Scientist: The target is a DUF3368 domain-containing protein: MKVISNTGPIIGLAKIDKLSLLKELAEEVLIPPLVYRELLGKYGWESSRIDLAVNNFIKVTELSEISNEIKQVISTLDDGEKQVISLGSVTSGEFILLLDDKAGRNAAKKLGLATTGLVGVLILAKEKGLINEVSSLLEELRIQGYWLGDSLIKIAKNLAGET

The starting binder is a nanobody: QVQLQESGGGLVQAGGSLRLSCAASGTIDNVNRMGWYRQAPGKERELVASISRVGVTNYADSVKGRFTISRDNAKNTVYLQMNSLKPEDTAVYYCAVIEYLDDIIFRTIHYWGQGTQVTVSS

The two are predicted to dock like this:
């Protein structure tokens, strides 16, 4: 399975030192050029973790042409989300898009593209035995300033079997 | 809920072609993919190709350029044109309908056909 990621989930995983989960869960981790550019512009202590991952297992992947129908569905999204979905629409094999924003996930769903978010990665990681507890990582994400709604945290704890 | 009827499998010589079809009946959510998976003896079932209602295609690397997936939304039917067949394409081919259930954690229901044998002789 390939993972095609937006910027936010990579920053989130870097902040909690869990970028390695992507390496363990996926055959390949791909990012489009604009996501890479956004990551280069990030300033903070997590930047070295991001740099290491991009030099190790995260592959910057060039875009291909997409149909006008796809262009119309994604036309109102942020440019980064446009590129993530564009890359997914031409990617071979089993893949999932890593998108946290609802508008991006809805557009991908209309196109029949599989999506998950950062929380979904953590739940899958627990199911695979890569982490012991999702709840503690969700709390650390909030401490690090990653916005997570109370209802999402409640649902995530329930899905992880931690309630 | 969803019944799938495959046709078009059989025996073919290497370099030959086959066309698979699969008609779906029952209630299918508007947000779905239809496609083909295959399973060779002693191997896991793998994606061959899938296509969304809006025509977004996904191919396995091993078949890209040789196989073409298409669908007729009015008939709820998916087609797989298999050209330049190789002995390694020998497998049971399963039609699938994939429906999406949740947008917090990505979940799918797969509806499977009975499978059709494709055998490519050298």
């Amino acid at each position: 399975m390939k993972v095609i990621s937006n910027t936010g989930p990579i920053i989130g995983l870097a902040k909690i030192d869990k970028l390695s989960l992507l390496k363990e869960l996926a055959e390949e981790v791909l990012i489009p050029p604009l996501v890479y550019r956004e990551l280069l512009g990030k300033y903070g202590w997590e930047s070295s973790r991001i740099d290491l991952a991009v030099n190790n297992f995260i592959k910057v992947t060039e875009l291909s042409e997409i149909s006008n129908e796809i262009k119309q569905v994604i036309s109102t999204l942020d440019d980064g989300e446009k590129q993530v979905i564009s890359l997914g629409s031409v990617t071979s094999g089993e893949f999932i898009l890593l998108l946290d924003d609802k508008a991006g996930r809805n557009a991908a769903k209309k196109l029949g593209l599989a999506t998950t978010g950062l929380v979904g990665v953590l739940i899958l990681a627990k199911e695979k035995g890569l982490i012991n507890e999702v709840s503690s990582l969700l709390e650390e994400l909030r401490i690090q300033g990653y916005w997570l709604g109370d209802s999402l945290i409640k649902i995530a704890k329930n899905l992880a079997g931690e309630t | 809920q969803v019944q799938l009827q495959e046709s078009g499998g059989g025996l073919v010589q290497a370099g030959g072609s086959l066309r698979l079809s699969c008609a779906a009946s029952g209630t299918i959510d508007n947000v779905n993919r239809m496609g083909w998976y295959r399973q060779a003896p002693g191997k896991e079932r793998e994606l061959v190709a899938s296509i969304s209602r809006v025509g977004v295609t996904n191919y396995a690397d091993s078949v890209k350029g040789r196989f073409t997936i298409s669908r007729d939304n009015a008939k709820n039917t998916v087609y797989l044109q298999m050209n330049s067949l190789k002995p390694e394409d020998t497998a049971v081919y399963y039609c699938a309908v994939i429906e999406y259930l949740d947008d917090i954690i990505f979940r799918t229901i797969h509806y499977w056909g009975q499978g059709t044998q494709v055998t490519v002789s050298s």

Where do they meet?

Colleague: Around the target's loops at Thr91 to Glu94 and Gly112 to Thr116, the strand residues Phe95 and Ile96, and neighbouring helices. The binder's CDR2 loop lies by target Gly93 and Leu111, while CDR3 reaches toward target Ile123, Ile155 and Leu159. Numbering runs sequentially along each chain, without an antibody scheme. Every structure and binding effect here is computed, not measured.

Scientist: Would p.Asn58Ile in the binder be a gain or a loss for binding?

Colleague: A predicted gain. In CDR2, Asn58 touches target Gly93 and hydrogen-bonds to its backbone. Isoleucine gives up that bond but keeps the contact and also reaches target Phe95. A nonpolar side chain against that ring probably repays the lost bond. This mutant becomes the working design.

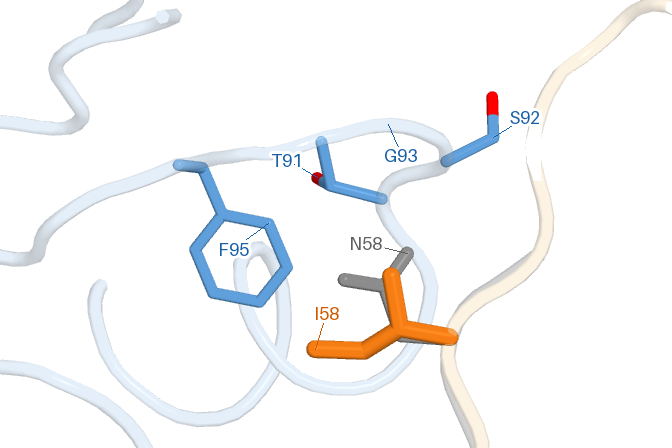
The p.Asn58Ile substitution, with the old side chain gray, the new one orange, and target residues including Gly93 and Phe95 blue. Dashes in these pictures mark polar contacts in a single prediction; the text follows the consensus of the predictions, so the two can differ.

Scientist: How does predicted affinity change with p.Asp102Tyr?

Colleague: It rises sharply. Asp102, in CDR3, only grazes target Arg105. Tyrosine lies against target Lys109, Leu113 and Thr115 and hydrogen-bonds to the Leu113 backbone, apparently turning an almost idle position into an anchor. Elsewhere, binder Lys64 gains a hydrogen bond to the target's Val90 backbone. The substitution is kept.

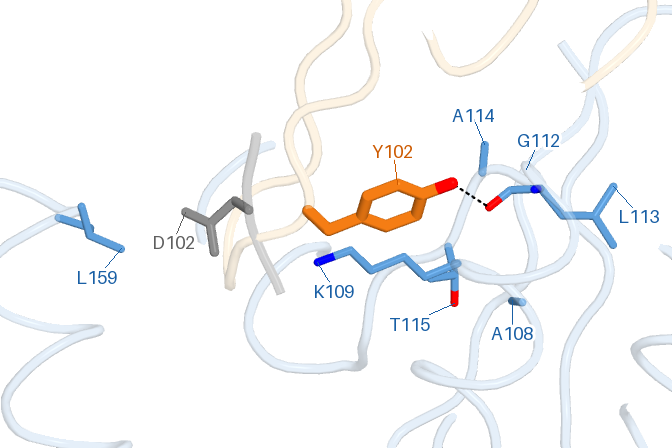
The p.Asp102Tyr substitution beside target Lys109, Leu113 and Thr115.

Scientist: Is p.Tyr102Ile an improvement or a regression over the working design?

Colleague: A large regression in predicted binding. Isoleucine finds no lasting contact, so the tyrosine's packing and hydrogen bond both disappear. Being hydrophobic seems insufficient here: the position probably needs the ring's reach and a group that can bond to the target's backbone.

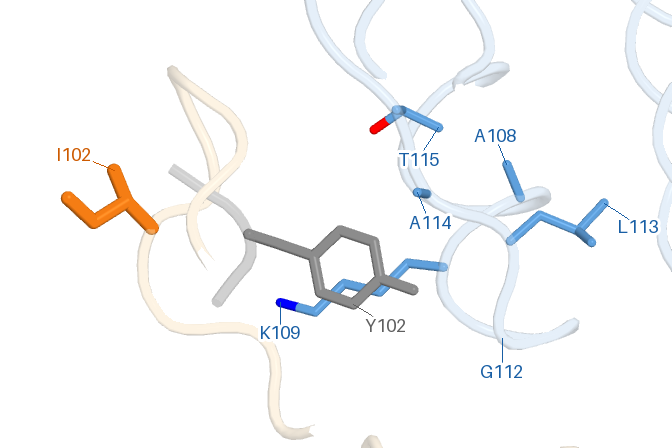
Binder position 102 in p.Tyr102Ile, with target Lys109, Leu113 and Thr115.

Scientist: Is p.Phe106Pro expected to increase affinity?

Colleague: No, a decrease is expected. Phe106, in CDR3, rests on target Ile96, Ala114 and Thr115. Proline meets target Arg105, Thr115 and Thr116 instead, and binder Tyr102 stops packing against target Leu113. Leaving the nonpolar patch may be the cost, along with proline's constraint on the loop.

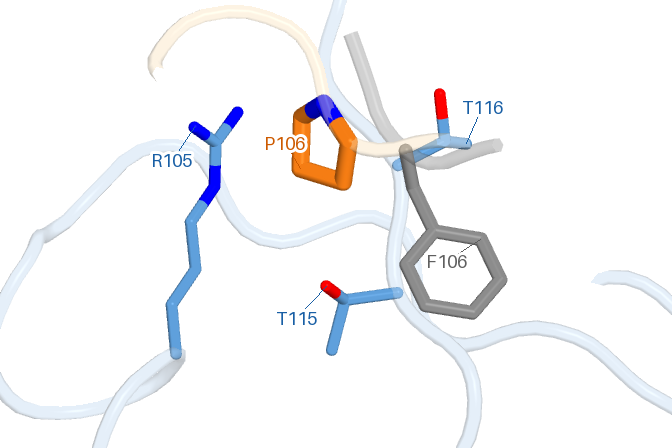
The p.Phe106Pro substitution near target Arg105, Thr115 and Thr116, with the old binder laid onto the new pose.

Scientist: Is the p.Phe106Arg mutant likely to gain or lose affinity?

Colleague: Likely to lose it. Arginine still reaches target Ile96 and Ala114, but neither it nor binder Tyr102 now touches target Thr115. Its charged tip is plausibly a poor match for the nonpolar patch. Phe106 stays.

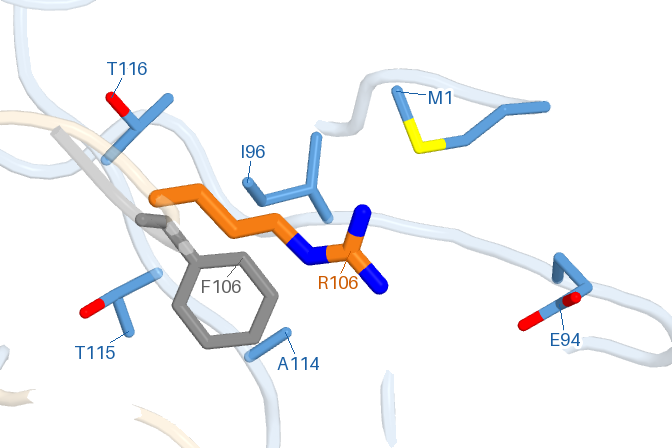
The p.Phe106Arg substitution with target Glu94, Ile96, Ala114 and Thr115.

Scientist: Would p.Ile58Met be a gain or a loss?

Colleague: A large predicted loss. Methionine keeps isoleucine's contact with target Phe95 but leaves Gly93, and binder Tyr37 and Tyr102 lose contact with target Glu94 and Thr115, respectively. Both side chains are nonpolar, so shape is the likelier issue: branched isoleucine may fit where a longer, flexible chain does not.

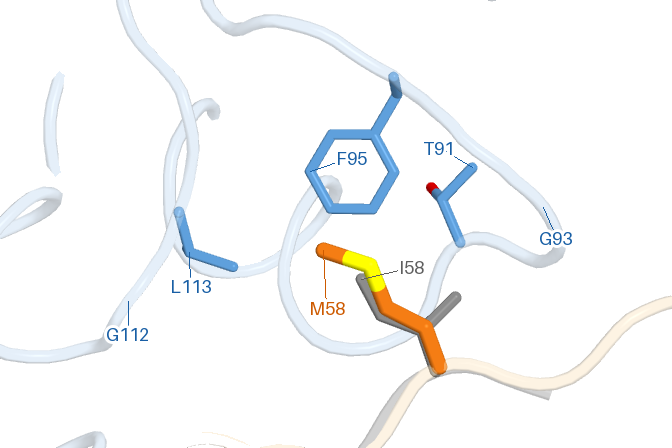
The p.Ile58Met substitution beside target Gly93 and Phe95.

Scientist: Describe the change in predicted affinity from p.Val56Ile + p.Ile58Val + p.Tyr100Phe.

Colleague: It falls steeply. In CDR2, Ile56 adds target Ser89 and Leu113 to valine's Ile70 and Leu111, and Val58 retains target Gly93 and Phe95. In CDR3, Phe100 covers target Gly112 to Ala114 as tyrosine does. Those contacts don't explain the fall. Framework residues Tyr37, Leu47 and Lys64 do lose contacts along the target's Val90 to Glu94 stretch, but no single substitution can be blamed. None is kept.

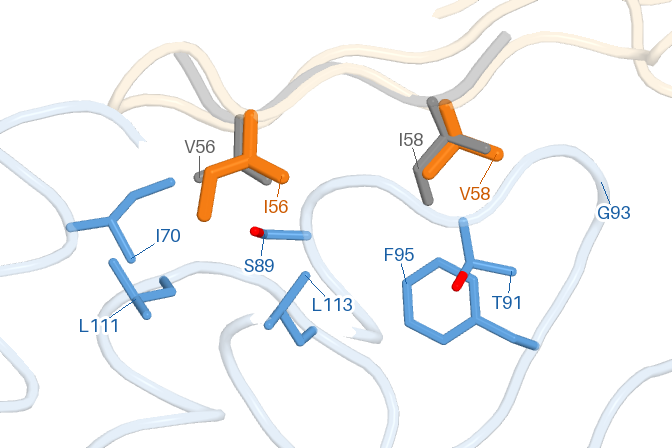
The p.Val56Ile + p.Ile58Val substitutions among target Ile70, Ser89, Phe95 and Leu111.

Scientist: In terms of binding, is p.Arg53Lys + p.Tyr59Phe + p.Ile105Val an improvement or a regression?

Colleague: A predicted improvement. In CDR2, neither arginine nor lysine at 53 holds a target contact, and Phe59 preserves the backbone-to-backbone hydrogen bond with target Gly93. In CDR3, Val105 keeps target Ile123 but gives up Leu159. Binder Lys64 gains a hydrogen bond to target Ser92, which may help, though the credit can't be divided among the substitutions. All three enter the working design.

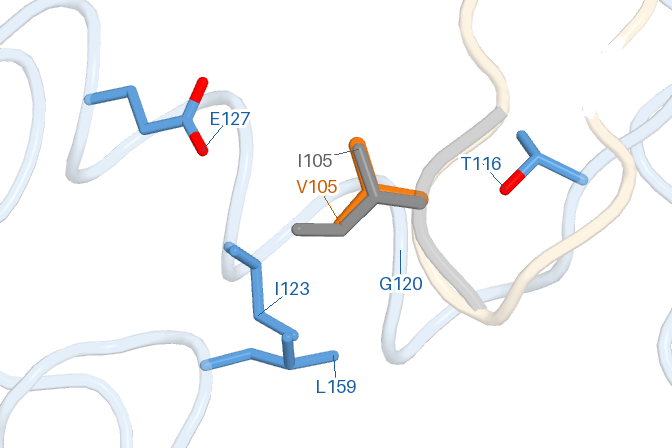
The p.Ile105Val substitution with target Gly120, Ile123 and Leu159.

Scientist: Is p.Ile58His + p.Tyr102Asp + p.Phe106Arg expected to increase affinity?

Colleague: No, a large decrease is expected. This mutant can't be placed reliably on the target, so its contacts are unknown. It swaps side chains that cover target Phe95, Leu113 and Ile96 for polar or charged ones, which plausibly removes too much nonpolar packing at once.

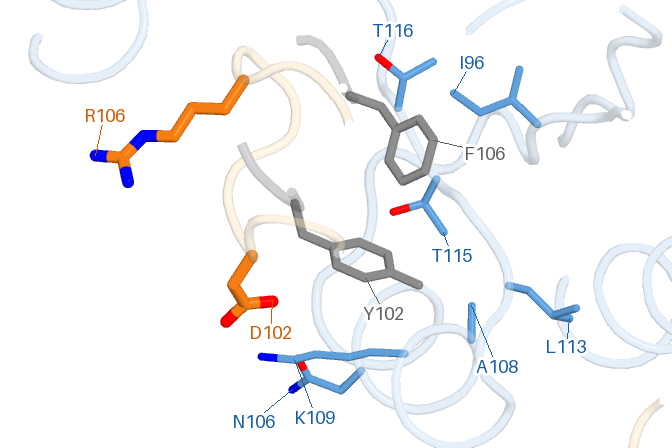
The p.Tyr102Asp + p.Phe106Arg substitutions with target Ile96, Lys109, Leu113 and Thr115.

Scientist: Assess whether p.Phe106Leu is likely to gain or lose affinity.

Colleague: Likely neither; predicted affinity holds about steady. Leucine keeps target Ile96 and Ala114 and lets go of Thr115. Arginine touches the same pair yet fares worse, which suggests that nonpolar character matters more here than an aromatic ring or the Thr115 contact. The working design retains Phe106.

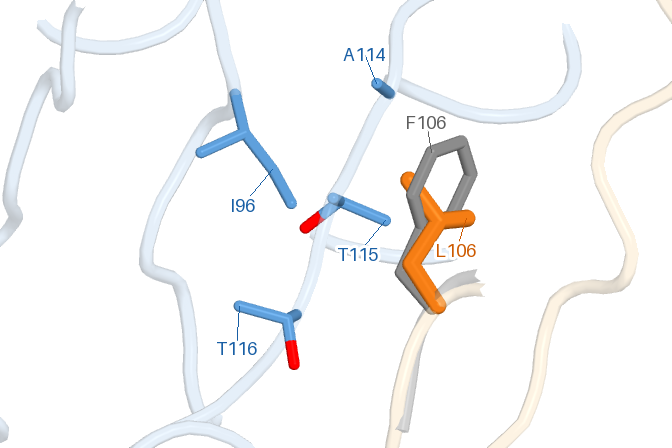
Binder position 106 in p.Phe106Leu, with target Ile96, Ala114 and Thr115.

Scientist: Would p.Arg33His + p.Thr57Lys + p.Ile104Arg be a gain or a loss for binding?

Colleague: A heavy predicted loss. In the working design, CDR1's Arg33 hydrogen-bonds to the target's Gly112 backbone, CDR2's Thr57 brushes target Ser89, and CDR3's Ile104 nestles among target Val119, Leu152, Ile155 and Leu159. The mutant has no trustworthy bound arrangement to compare. A charge in that hydrophobic cluster is a reasonable suspect, but the other substitutions could contribute.

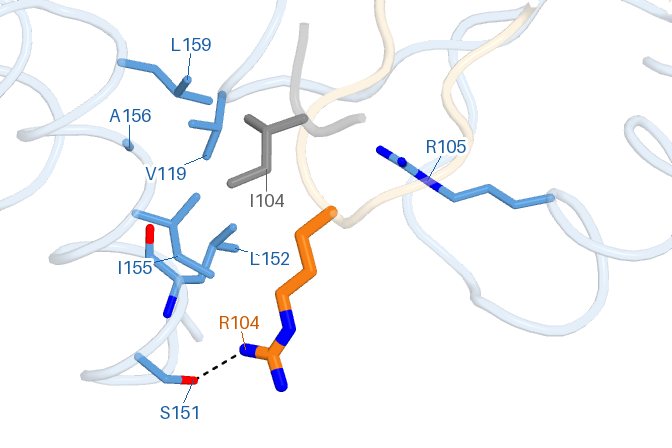
The p.Ile104Arg substitution among target Val119, Leu152, Ile155 and Leu159.

Scientist: What happens to predicted affinity with p.Arg107Phe?

Colleague: It falls. Arg107, in CDR3, forms a salt bridge with target Glu127. Phenylalanine cannot pair with that charge and finds no stable contact of its own. Binder Val31 also leaves target Lys109, and binder Lys64 loses its bond to target Ser92. The charge pair appears worth having, and Arg107 stays.

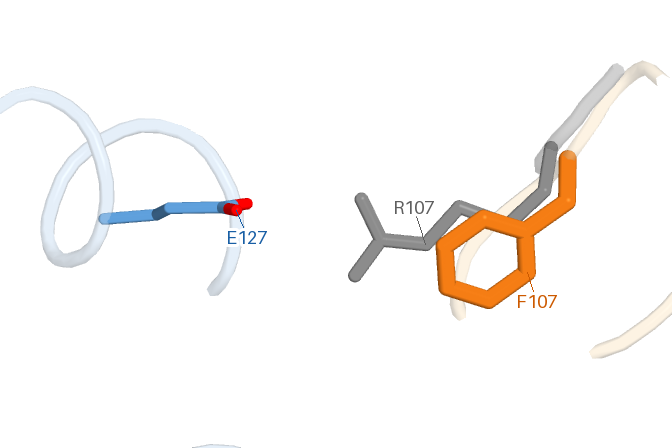
The p.Arg107Phe substitution opposite target Glu127.

Scientist: Is p.Phe59Thr an improvement or a regression over the working design?

Colleague: A regression in modelled binding. This CDR2 residue keeps its backbone hydrogen bond with target Gly93, and binder Asp61 even gains packing against target Ser92, so the contacts don't account for the result. The ring might support the binder's own structure, but that is conjecture.

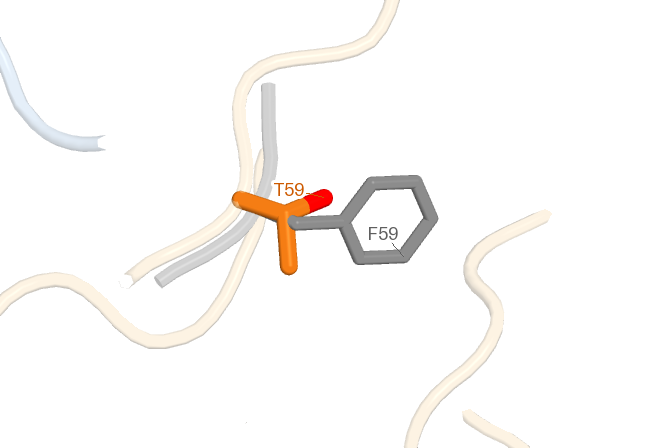
The p.Phe59Thr substitution, with no target residue close enough to be drawn.

Scientist: Is p.Ser52Phe expected to raise affinity?

Colleague: No, a steep drop is expected. Ser52, in CDR2, hydrogen-bonds to the backbone of target Leu111. Phenylalanine trades that bond for contact with target Leu113, and the binder shifts. Its Arg33 loses the bond to target Gly112, while its Val31 and Leu47 part from target Lys109 and Gly93. The ring probably needs more room than the interface offers.

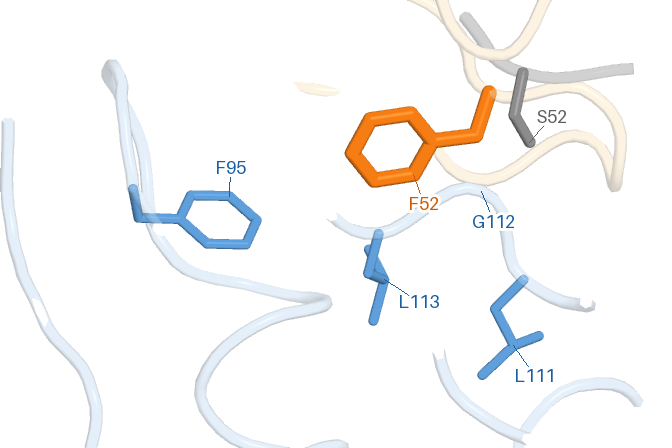
The p.Ser52Phe substitution beside target Phe95, Leu111, Gly112 and Leu113.

Scientist: Is the p.Ser52Trp mutant likely to gain or lose affinity?

Colleague: Likely to lose a great deal. Tryptophan reaches target Phe95, but the serine's hydrogen bond is gone and the binder shifts again, taking its Leu47 away from target Gly93 and Glu94. Both aromatic mutants point toward a small polar residue, though they can't separate the cost of bulk from that of the lost bond.

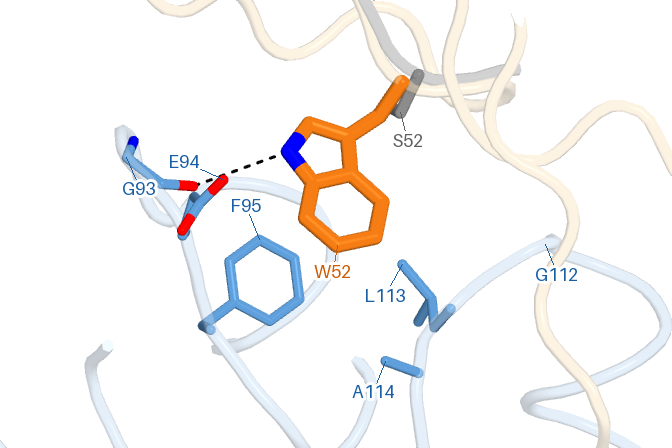
The p.Ser52Trp substitution near target Gly93, Phe95 and Leu113, with the old binder laid onto the new pose.

Scientist: Would p.Ile104Gly be a gain or a loss?

Colleague: A large predicted loss. Ile104 contacts target Val119, Leu152, Ile155 and Leu159, and its backbone hydrogen-bonds to target Thr116. Glycine merely skims Leu152, and binder Tyr102 loses its bond and packing with target Leu113. Removing the side chain probably both uncovers the hydrophobic cluster and loosens CDR3.

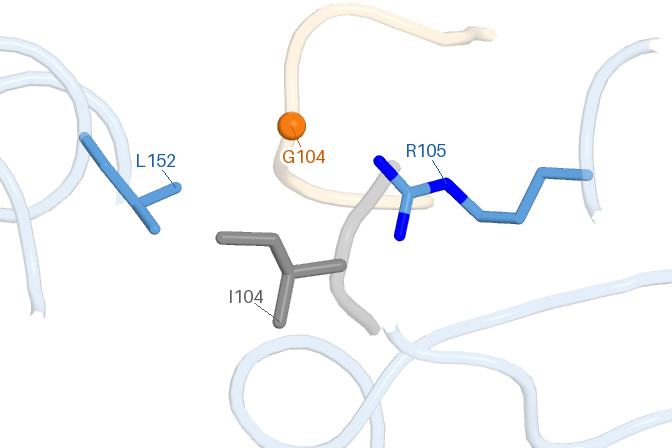
The p.Ile104Gly substitution near target Arg105 and Leu152, with the old binder laid onto the new pose.

Scientist: Which design comes out best overall?

Colleague: The one carrying p.Arg53Lys + p.Asn58Ile + p.Tyr59Phe + p.Asp102Tyr + p.Ile105Val. It is predicted to bind far better than the starting nanobody, and its interface is modelled with confidence.

Its sequence is: QVQLQESGGGLVQAGGSLRLSCAASGTIDNVNRMGWYRQAPGKERELVASISKVGVTIFADSVKGRFTISRDNAKNTVYLQMNSLKPEDTAVYYCAVIEYLYDIVFRTIHYWGQGTQVTVSS

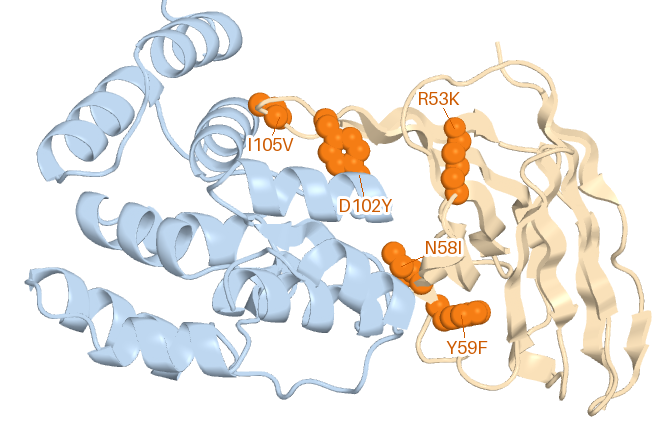
The whole final complex, with the target pale blue, the binder pale orange and the side chains that differ from the start as orange spheres.

Scientist: What does this target want from a binder?

Colleague: The predictions favor well-fitted nonpolar side chains combined with hydrogen bonds to the target's backbone. In CDR3, that means tyrosine at 102 against target Lys109, Leu113 and Thr115, isoleucine at 104 in the hydrophobic cluster on the helices, and phenylalanine or leucine at 106 over target Ile96 and Ala114. Arginine at 107 supplies a partner for target Glu127.

In CDR2, they favor a small hydrogen-bonding serine at 52, isoleucine at 58 against target Gly93 and Phe95, and an aromatic residue over threonine at 59, for reasons the contacts leave open.

They disfavor bulky rings at binder position 52, methionine at 58, aspartate or isoleucine at 102, glycine at 104, proline or arginine at 106, and giving up the salt bridge at 107.